Designing a minibinder against a Tumebacillus AraC effector-binding domain

The target is an AraC effector-binding domain-containing protein from Tumebacillus, and the starting design is a 63-residue minibinder.

Target sequence: MMEPKVVTKNSMKLVGIAWSGAYADAKEIPALWIDFVARAEEISERVSPEAFISPCHGRQTEFTCYLTAEVADFTTFPEGMKGITIPAQTYVQITHRGPMTAVEATYTRLYRWIEENGYQPNRAELWLEVYDERYNSAKHDPNRAENEYDIFMPIIEKQG

Starting design: KKTKEEVRKMADEKYDKLRKEFEERMEERKKNGEDDDDDEEILEKFQQKLVFIFRPYYFYYVR

Structure prediction before any mutation:
């Protein structure tokens, strides 16, 4: 439904926790969200109280993601949390709309659009998932057709 | 509000279902004599699917 688009985002400061593991261990991530969300109020200077950002990086056998909130400035970090800075850069944005079980199709559309429009993912950078009031799993059924969240894939021009 | 244990149980059950579906697909391919050169790509896509499904949209509900 929504078309991918090229956007430039300013640098962001994020505070949260990291997870890394094999792809089969991804089933551990939902419980980590519970831990993080329960502590999100400990994070000072949050830009938006309803929004969480999950930077991600995938390798051949290992996946890394962060569970974070954006802050205006780094202050004292809550215990067990750290800060990361995402550089100002260009992305292709797509908005997922629908049940979370359909997210794979949204990523397929995103990668196809990137390829067809002369880009490639910038694999040196993290891609971002941005959750906000359009989908908050504390409030919304993940199977709900009206759920929305944004995916930002960092890009560079395709070589060759 | 779901506890961490309830979420882990839900995630384990969903993983087991996905794994079983994947194994049945691979067994069907073997039985039908399909080209096993594609098996590595199919496995890779299955692994990526796990991340898309479990990248967390399940946290506790207020109740």

The binder's first helix lies along the target's K27 to D35 stretch, with salt bridges at both ends. Its second helix reaches target Y23, F63, Y107 and P142, and binder R55 pairs with target E129. All structures and outcomes here are a computer model's view of the interface, not laboratory measurements. Each variant edits the binder and is compared with the template, the best design so far.

1. Binder E44 has no lasting target contact, while binder F52 rests against target E104 and Y107. What do E44Q and F52R do together?

Prediction: Modelled affinity increases, and both edits enter the template. Q44 stays off the interface and R52 lies against target Y107. A positive charge near target E104 may help, though neither edit is tested alone.

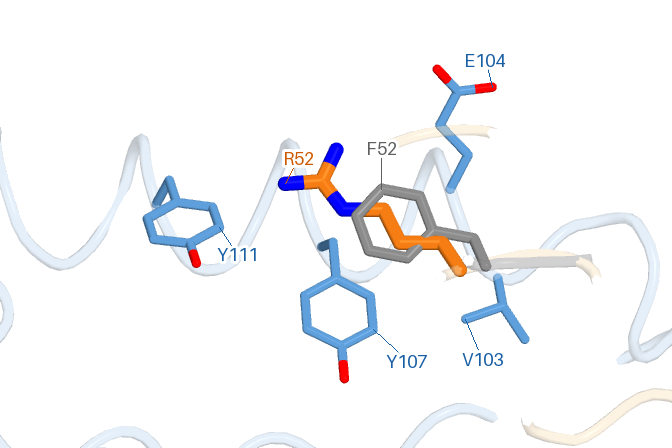
F52R beside target V103, E104, Y107 and Y111, with the old side chain gray, the new one orange and target residues blue. Only one of the repeated predictions is pictured each time, with dashes for its possible hydrogen bonds; the text counts only contacts that most of the models share.

2. Binder R55 touches target C56 and F63, hydrogen-bonds to W33 and Y107, and forms a salt bridge with E129. How does R55N fare?

Prediction: The modelled interaction is about as strong, and the template stays. N55 hydrogen-bonds to target W33, S54 and E129 and touches C65. These polar contacts may compensate for the salt bridge.

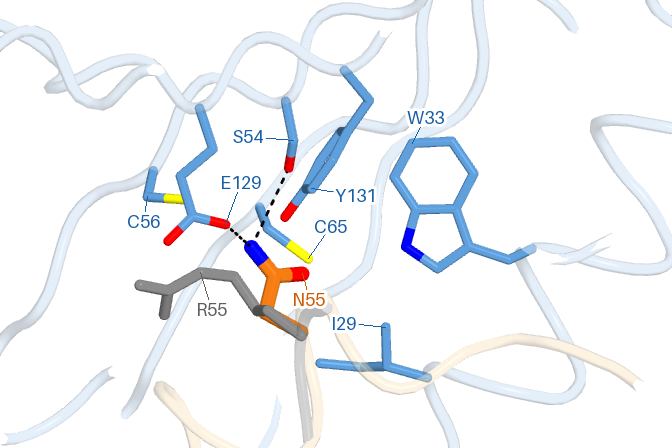
R55N among target W33, S54, C65 and E129.

3. Binder P56 sits against target M100, Y131 and Y149, with a backbone hydrogen bond to Y135. What follows from P56A?

Prediction: The variant is far more likely to bind, by the model, and becomes the template. A56 keeps the hydrogen bond but gives up the packing, while binder Y57 gains target M100. Removing proline probably relieves strain in the helix and lets neighbouring residues settle.

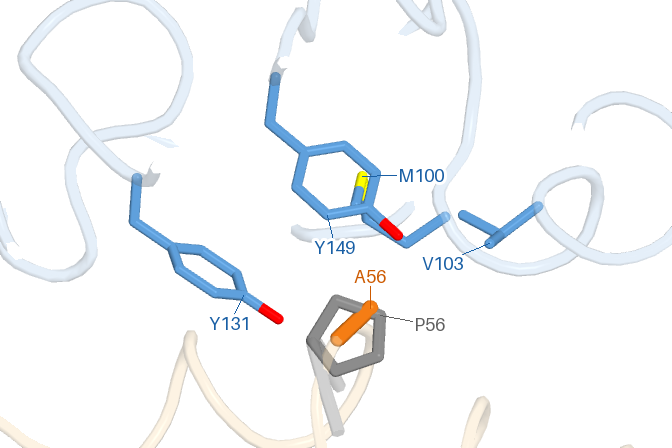
P56A near target M100, Y131 and Y149.

4. Binder Y57 lies against target M100, T101 and P142, with a backbone hydrogen bond to Y135. What is the effect of Y57F?

Prediction: It is expected to hurt greatly and is dropped. F57 loses those contacts and only grazes target Y135. The hydroxyl may help seat the ring, although no hydrogen bond from it is evident.

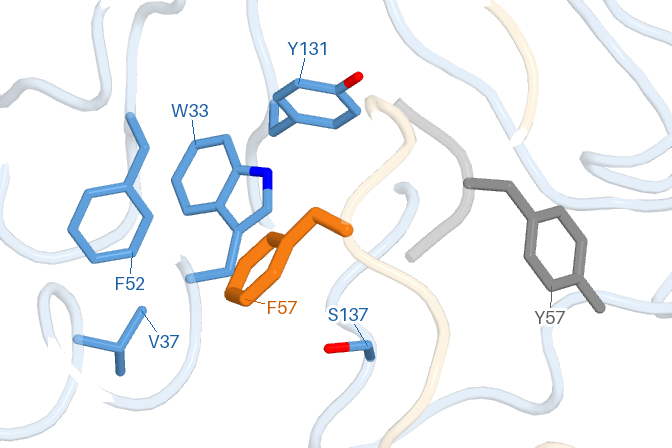
Y57F near target W33, V37, F52 and Y131, with the old binder laid onto the new pose.

5. Binder E40 hydrogen-bonds to target Q60. Binder R55 now touches target I29 and F63, hydrogen-bonds to S54 and pairs with E129. What about E40H with R55K?

Prediction: Computed affinity decreases sharply, so the template stands. H40 hardly reaches target Q60, and binder Y60 loses its backbone bond to target Y135. K55 keeps arginine's contacts and adds others, so its contacts do not explain the decline, and neither edit can be singled out.

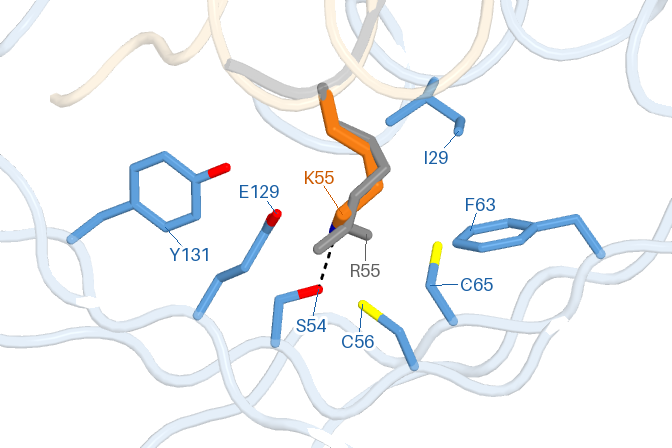
R55K among target I29, S54, F63 and E129.

6. Binder Y57 still rests on target M100, T101 and P142. How does Y57K compare?

Prediction: It underperforms badly in silico and is discarded. K57 reaches target M100 and P142, but loses T101 and the backbone bond to Y135. A flexible, charged chain probably fills this spot less well than tyrosine.

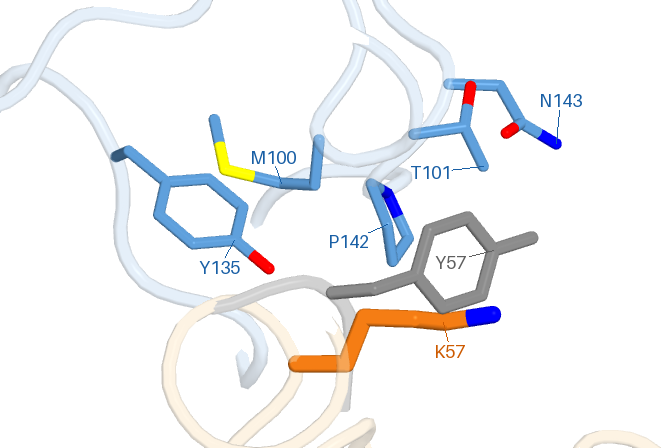
Y57K beside target M100, T101, Y135 and P142.

7. Binder R52 lies against target E104 and Y107. What happens with R52Y?

Prediction: The modelled interaction gets much weaker, and arginine stays. Y52 touches the same residues, but binder Y57 and Y60 lose their backbone bonds to target Y135. Together with variant 1, this suggests that a positive charge suits the neighbourhood of target E104 better than an aromatic ring.

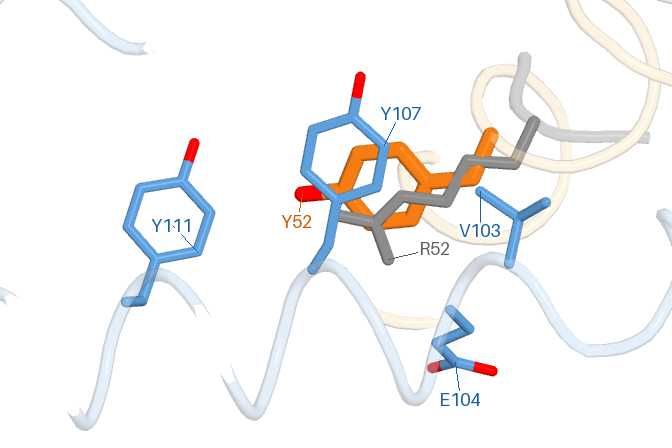
R52Y beside target V103, E104 and Y107.

8. Binder V62 nestles against target W33, I34 and V37. What does V62W do?

Prediction: The variant is far less likely to bind, by the model, and is set aside. It cannot be placed on the target with confidence, so its contacts are unknown. Tryptophan may simply be too bulky here.

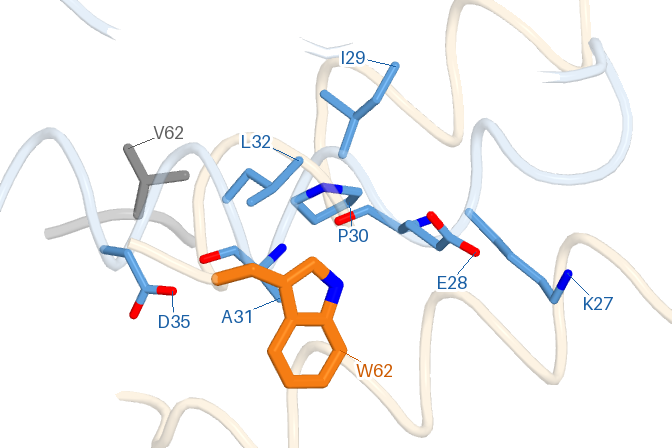
V62W near target K27, P30, A31 and D35, with the variant laid onto the earlier design's pose.

9. Binder K4 touches target A31 and I34 and pairs with D35. Binder F59 contacts target W33, F52, Y131, Y135 and S137, while binder Y60 meets target Y135 and H140 to P142. What comes of K4N, F59A and Y60N?

Prediction: They are expected to hurt severely and are not kept. The pose shifts: N4 loses steady contact, A59 only brushes the target, and N60 meets target M100 and Y135. Losing a salt bridge and large rings together probably loosens the fit, with no single cause identifiable.

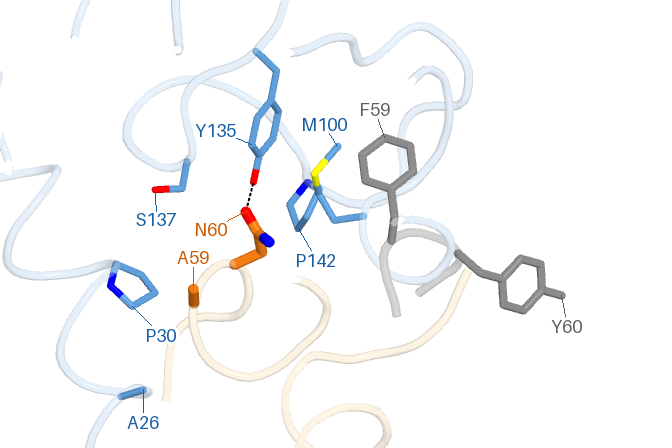
F59A and Y60N near target P30, M100, Y135 and S137, with the old binder laid onto the new pose.

10. With binder Y57 against target M100, T101 and P142, what is the result of Y57S?

Prediction: Modelled affinity decreases steeply, and tyrosine remains. S57 keeps the backbone bond to target Y135 but none of the packing. Since phenylalanine and lysine also fare poorly, the site seems to want the ring and hydroxyl together.

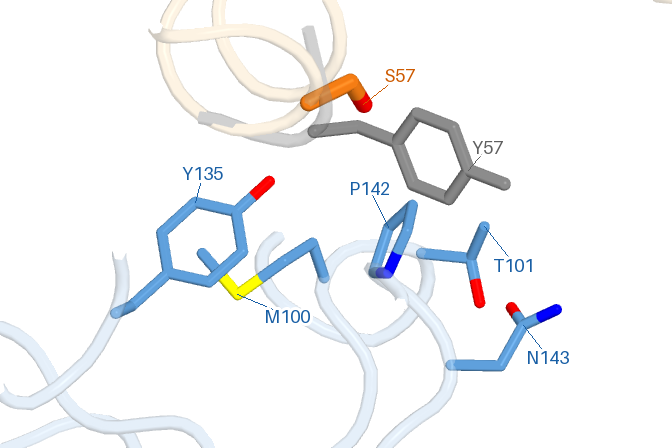
Y57S beside target M100, T101, Y135 and P142.

11. Binder E40 bonds to target Q60, binder R55 contacts target I29, S54, F63 and E129, and binder Y58 rests on target P30. How do E40D, R55Q and Y58F fare?

Prediction: The variant outperforms the template in silico, and all three edits carry forward. D40 has no stable contact, F58 stays on target P30, and Q55 touches target I29 and hydrogen-bonds to W33 and S54. Binder A56 and Y60 gain hydrogen bonds to target Y131 and H140, respectively. These bonds may explain the gain, but no edit can take sole credit.

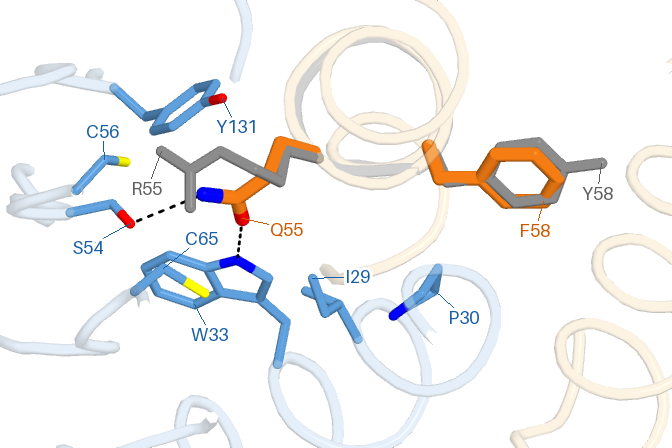
R55Q and Y58F near target I29, P30, W33 and S54.

12. Binder F58 rests on target P30. Binder Y60 lies along target Y135 and H140 to P142, hydrogen-bonding to Y135 and H140. What do F58Y and Y60M do?

Prediction: The modelled interaction gets far weaker, so the template holds. Y58 still touches target P30, but M60 moves to target I34 and A138. Losing tyrosine's hold on the loop is the likelier cause, though the edits are not separated.

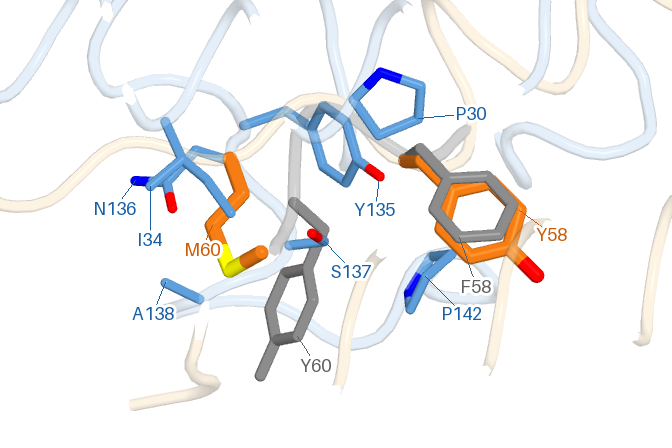
F58Y and Y60M near target P30, I34, Y135 and A138.

13. Binder D12 just grazes target K27, as binder Y61 does target I34 and P142. What is the effect of D12L with Y61F?

Prediction: Computed affinity decreases, and neither edit is kept. L12 packs against target K27, and F61 meets target V37 and F52, with a backbone bond to N136. However, binder A56 and Y60 lose their backbone bonds to target Y135, which may outweigh the added packing.

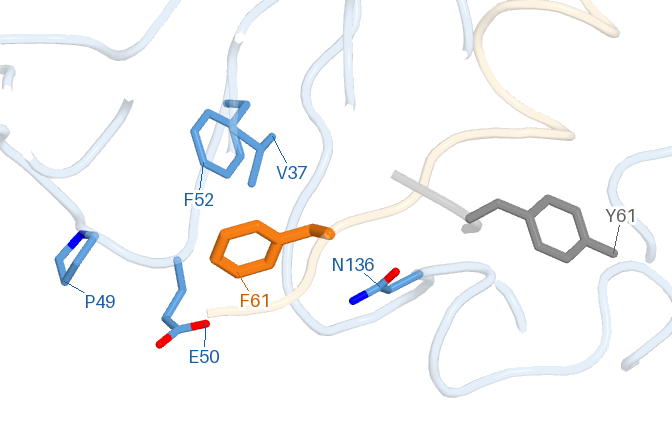
Y61F near target V37, F52 and N136, with the old binder laid onto the new pose.

14. Binder A56 touches target Y149 and makes backbone bonds to Y131 and Y135. Binder F59 sits against target W33, F52 and Y131. What follows from A56K and F59I?

Prediction: Binding is much less likely, by the model, and the template is unchanged. K56 forms a salt bridge with target E129, I59 retains only W33 of those partners, and the pose shifts. Binder Y57 and Y60 lose their bonds to target Y135. Crowding at 56 or the missing ring at 59 could be responsible.

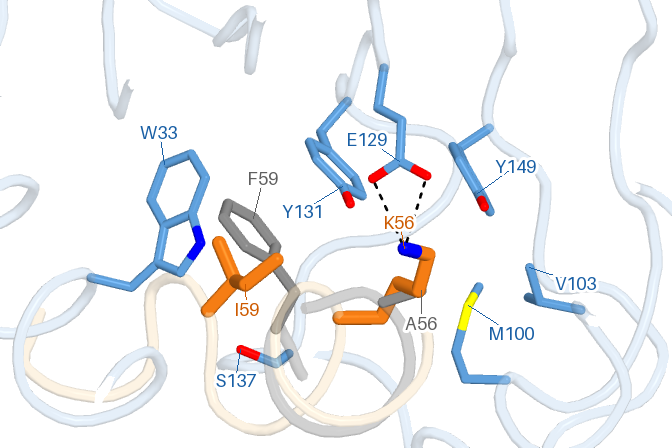
A56K and F59I among target W33, E129, Y131 and Y149.

15. Binder A11 touches target K27, and binder L50 skims target Y23, A24 and A26. How do A11Y and L50F compare?

Prediction: The pair underperforms by a wide margin in silico and is dropped. Y11 hydrogen-bonds to the backbone of target Y23, and F50 meets target Y23, A26 and F63, but in a different pose. The larger side chains may not fit the template's arrangement.

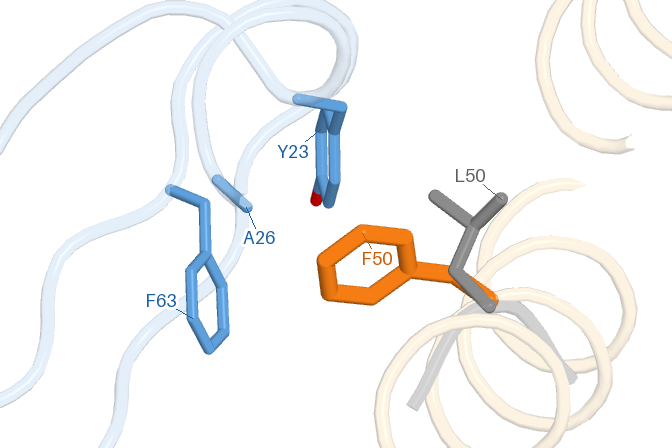
L50F near target Y23, A26 and F63, with the old binder laid onto the new pose.

16. Binder Q47 rests on target Y23, and binder F54 on target A26, K27 and P30. What happens with Q47Y and F54Y?

Prediction: They are expected to hurt substantially and are not adopted. Both tyrosines keep the old partners, while binder Y15 loses target A24 and K27, and binder R52 loses target V103. The contacts offer no clear explanation for so large a decline.

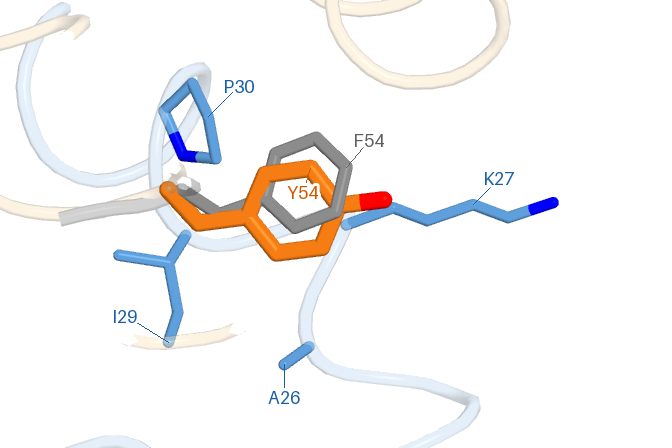
F54Y beside target A26, K27, I29 and P30.

The best design is variant 11, carrying E40D, E44Q, F52R, R55Q, P56A and Y58F. Its predicted affinity is far above that of the start, and its interface is modelled with confidence.

Final design: KKTKEEVRKMADEKYDKLRKEFEERMEERKKNGEDDDDDDEILQKFQQKLVRIFQAYFFYYVR

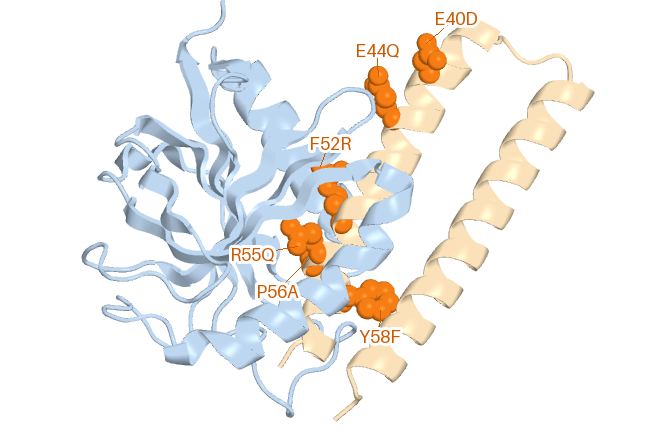
The final complex, with the target pale blue, the binder pale orange and side chains that differ from the start as orange spheres.

For this target, the predictions favor an interface carried mainly by the end of the binder's second helix. They favor arginine at 52, pairing with target E104, a small alanine at 56, and tyrosine at 57 against target M100, T101 and P142. Position 55 accepts a neutral amide that hydrogen-bonds to target W33 and S54.

Evidence from combined edits also supports phenylalanine at 54 and 58 over target P30, phenylalanine at 59 against target W33, F52 and Y131, and tyrosine at 60 along the target's Y135 to P142 loop. In the first helix, binder K4 supplies a salt bridge to target D35.

The predictions disfavor proline at 56, aromatics at 52, replacing binder Y57, and swapping the compact valine at 62 for tryptophan. Above all, they disfavor edits that disturb the backbone hydrogen bonds to target Y135, even when new contacts appear elsewhere.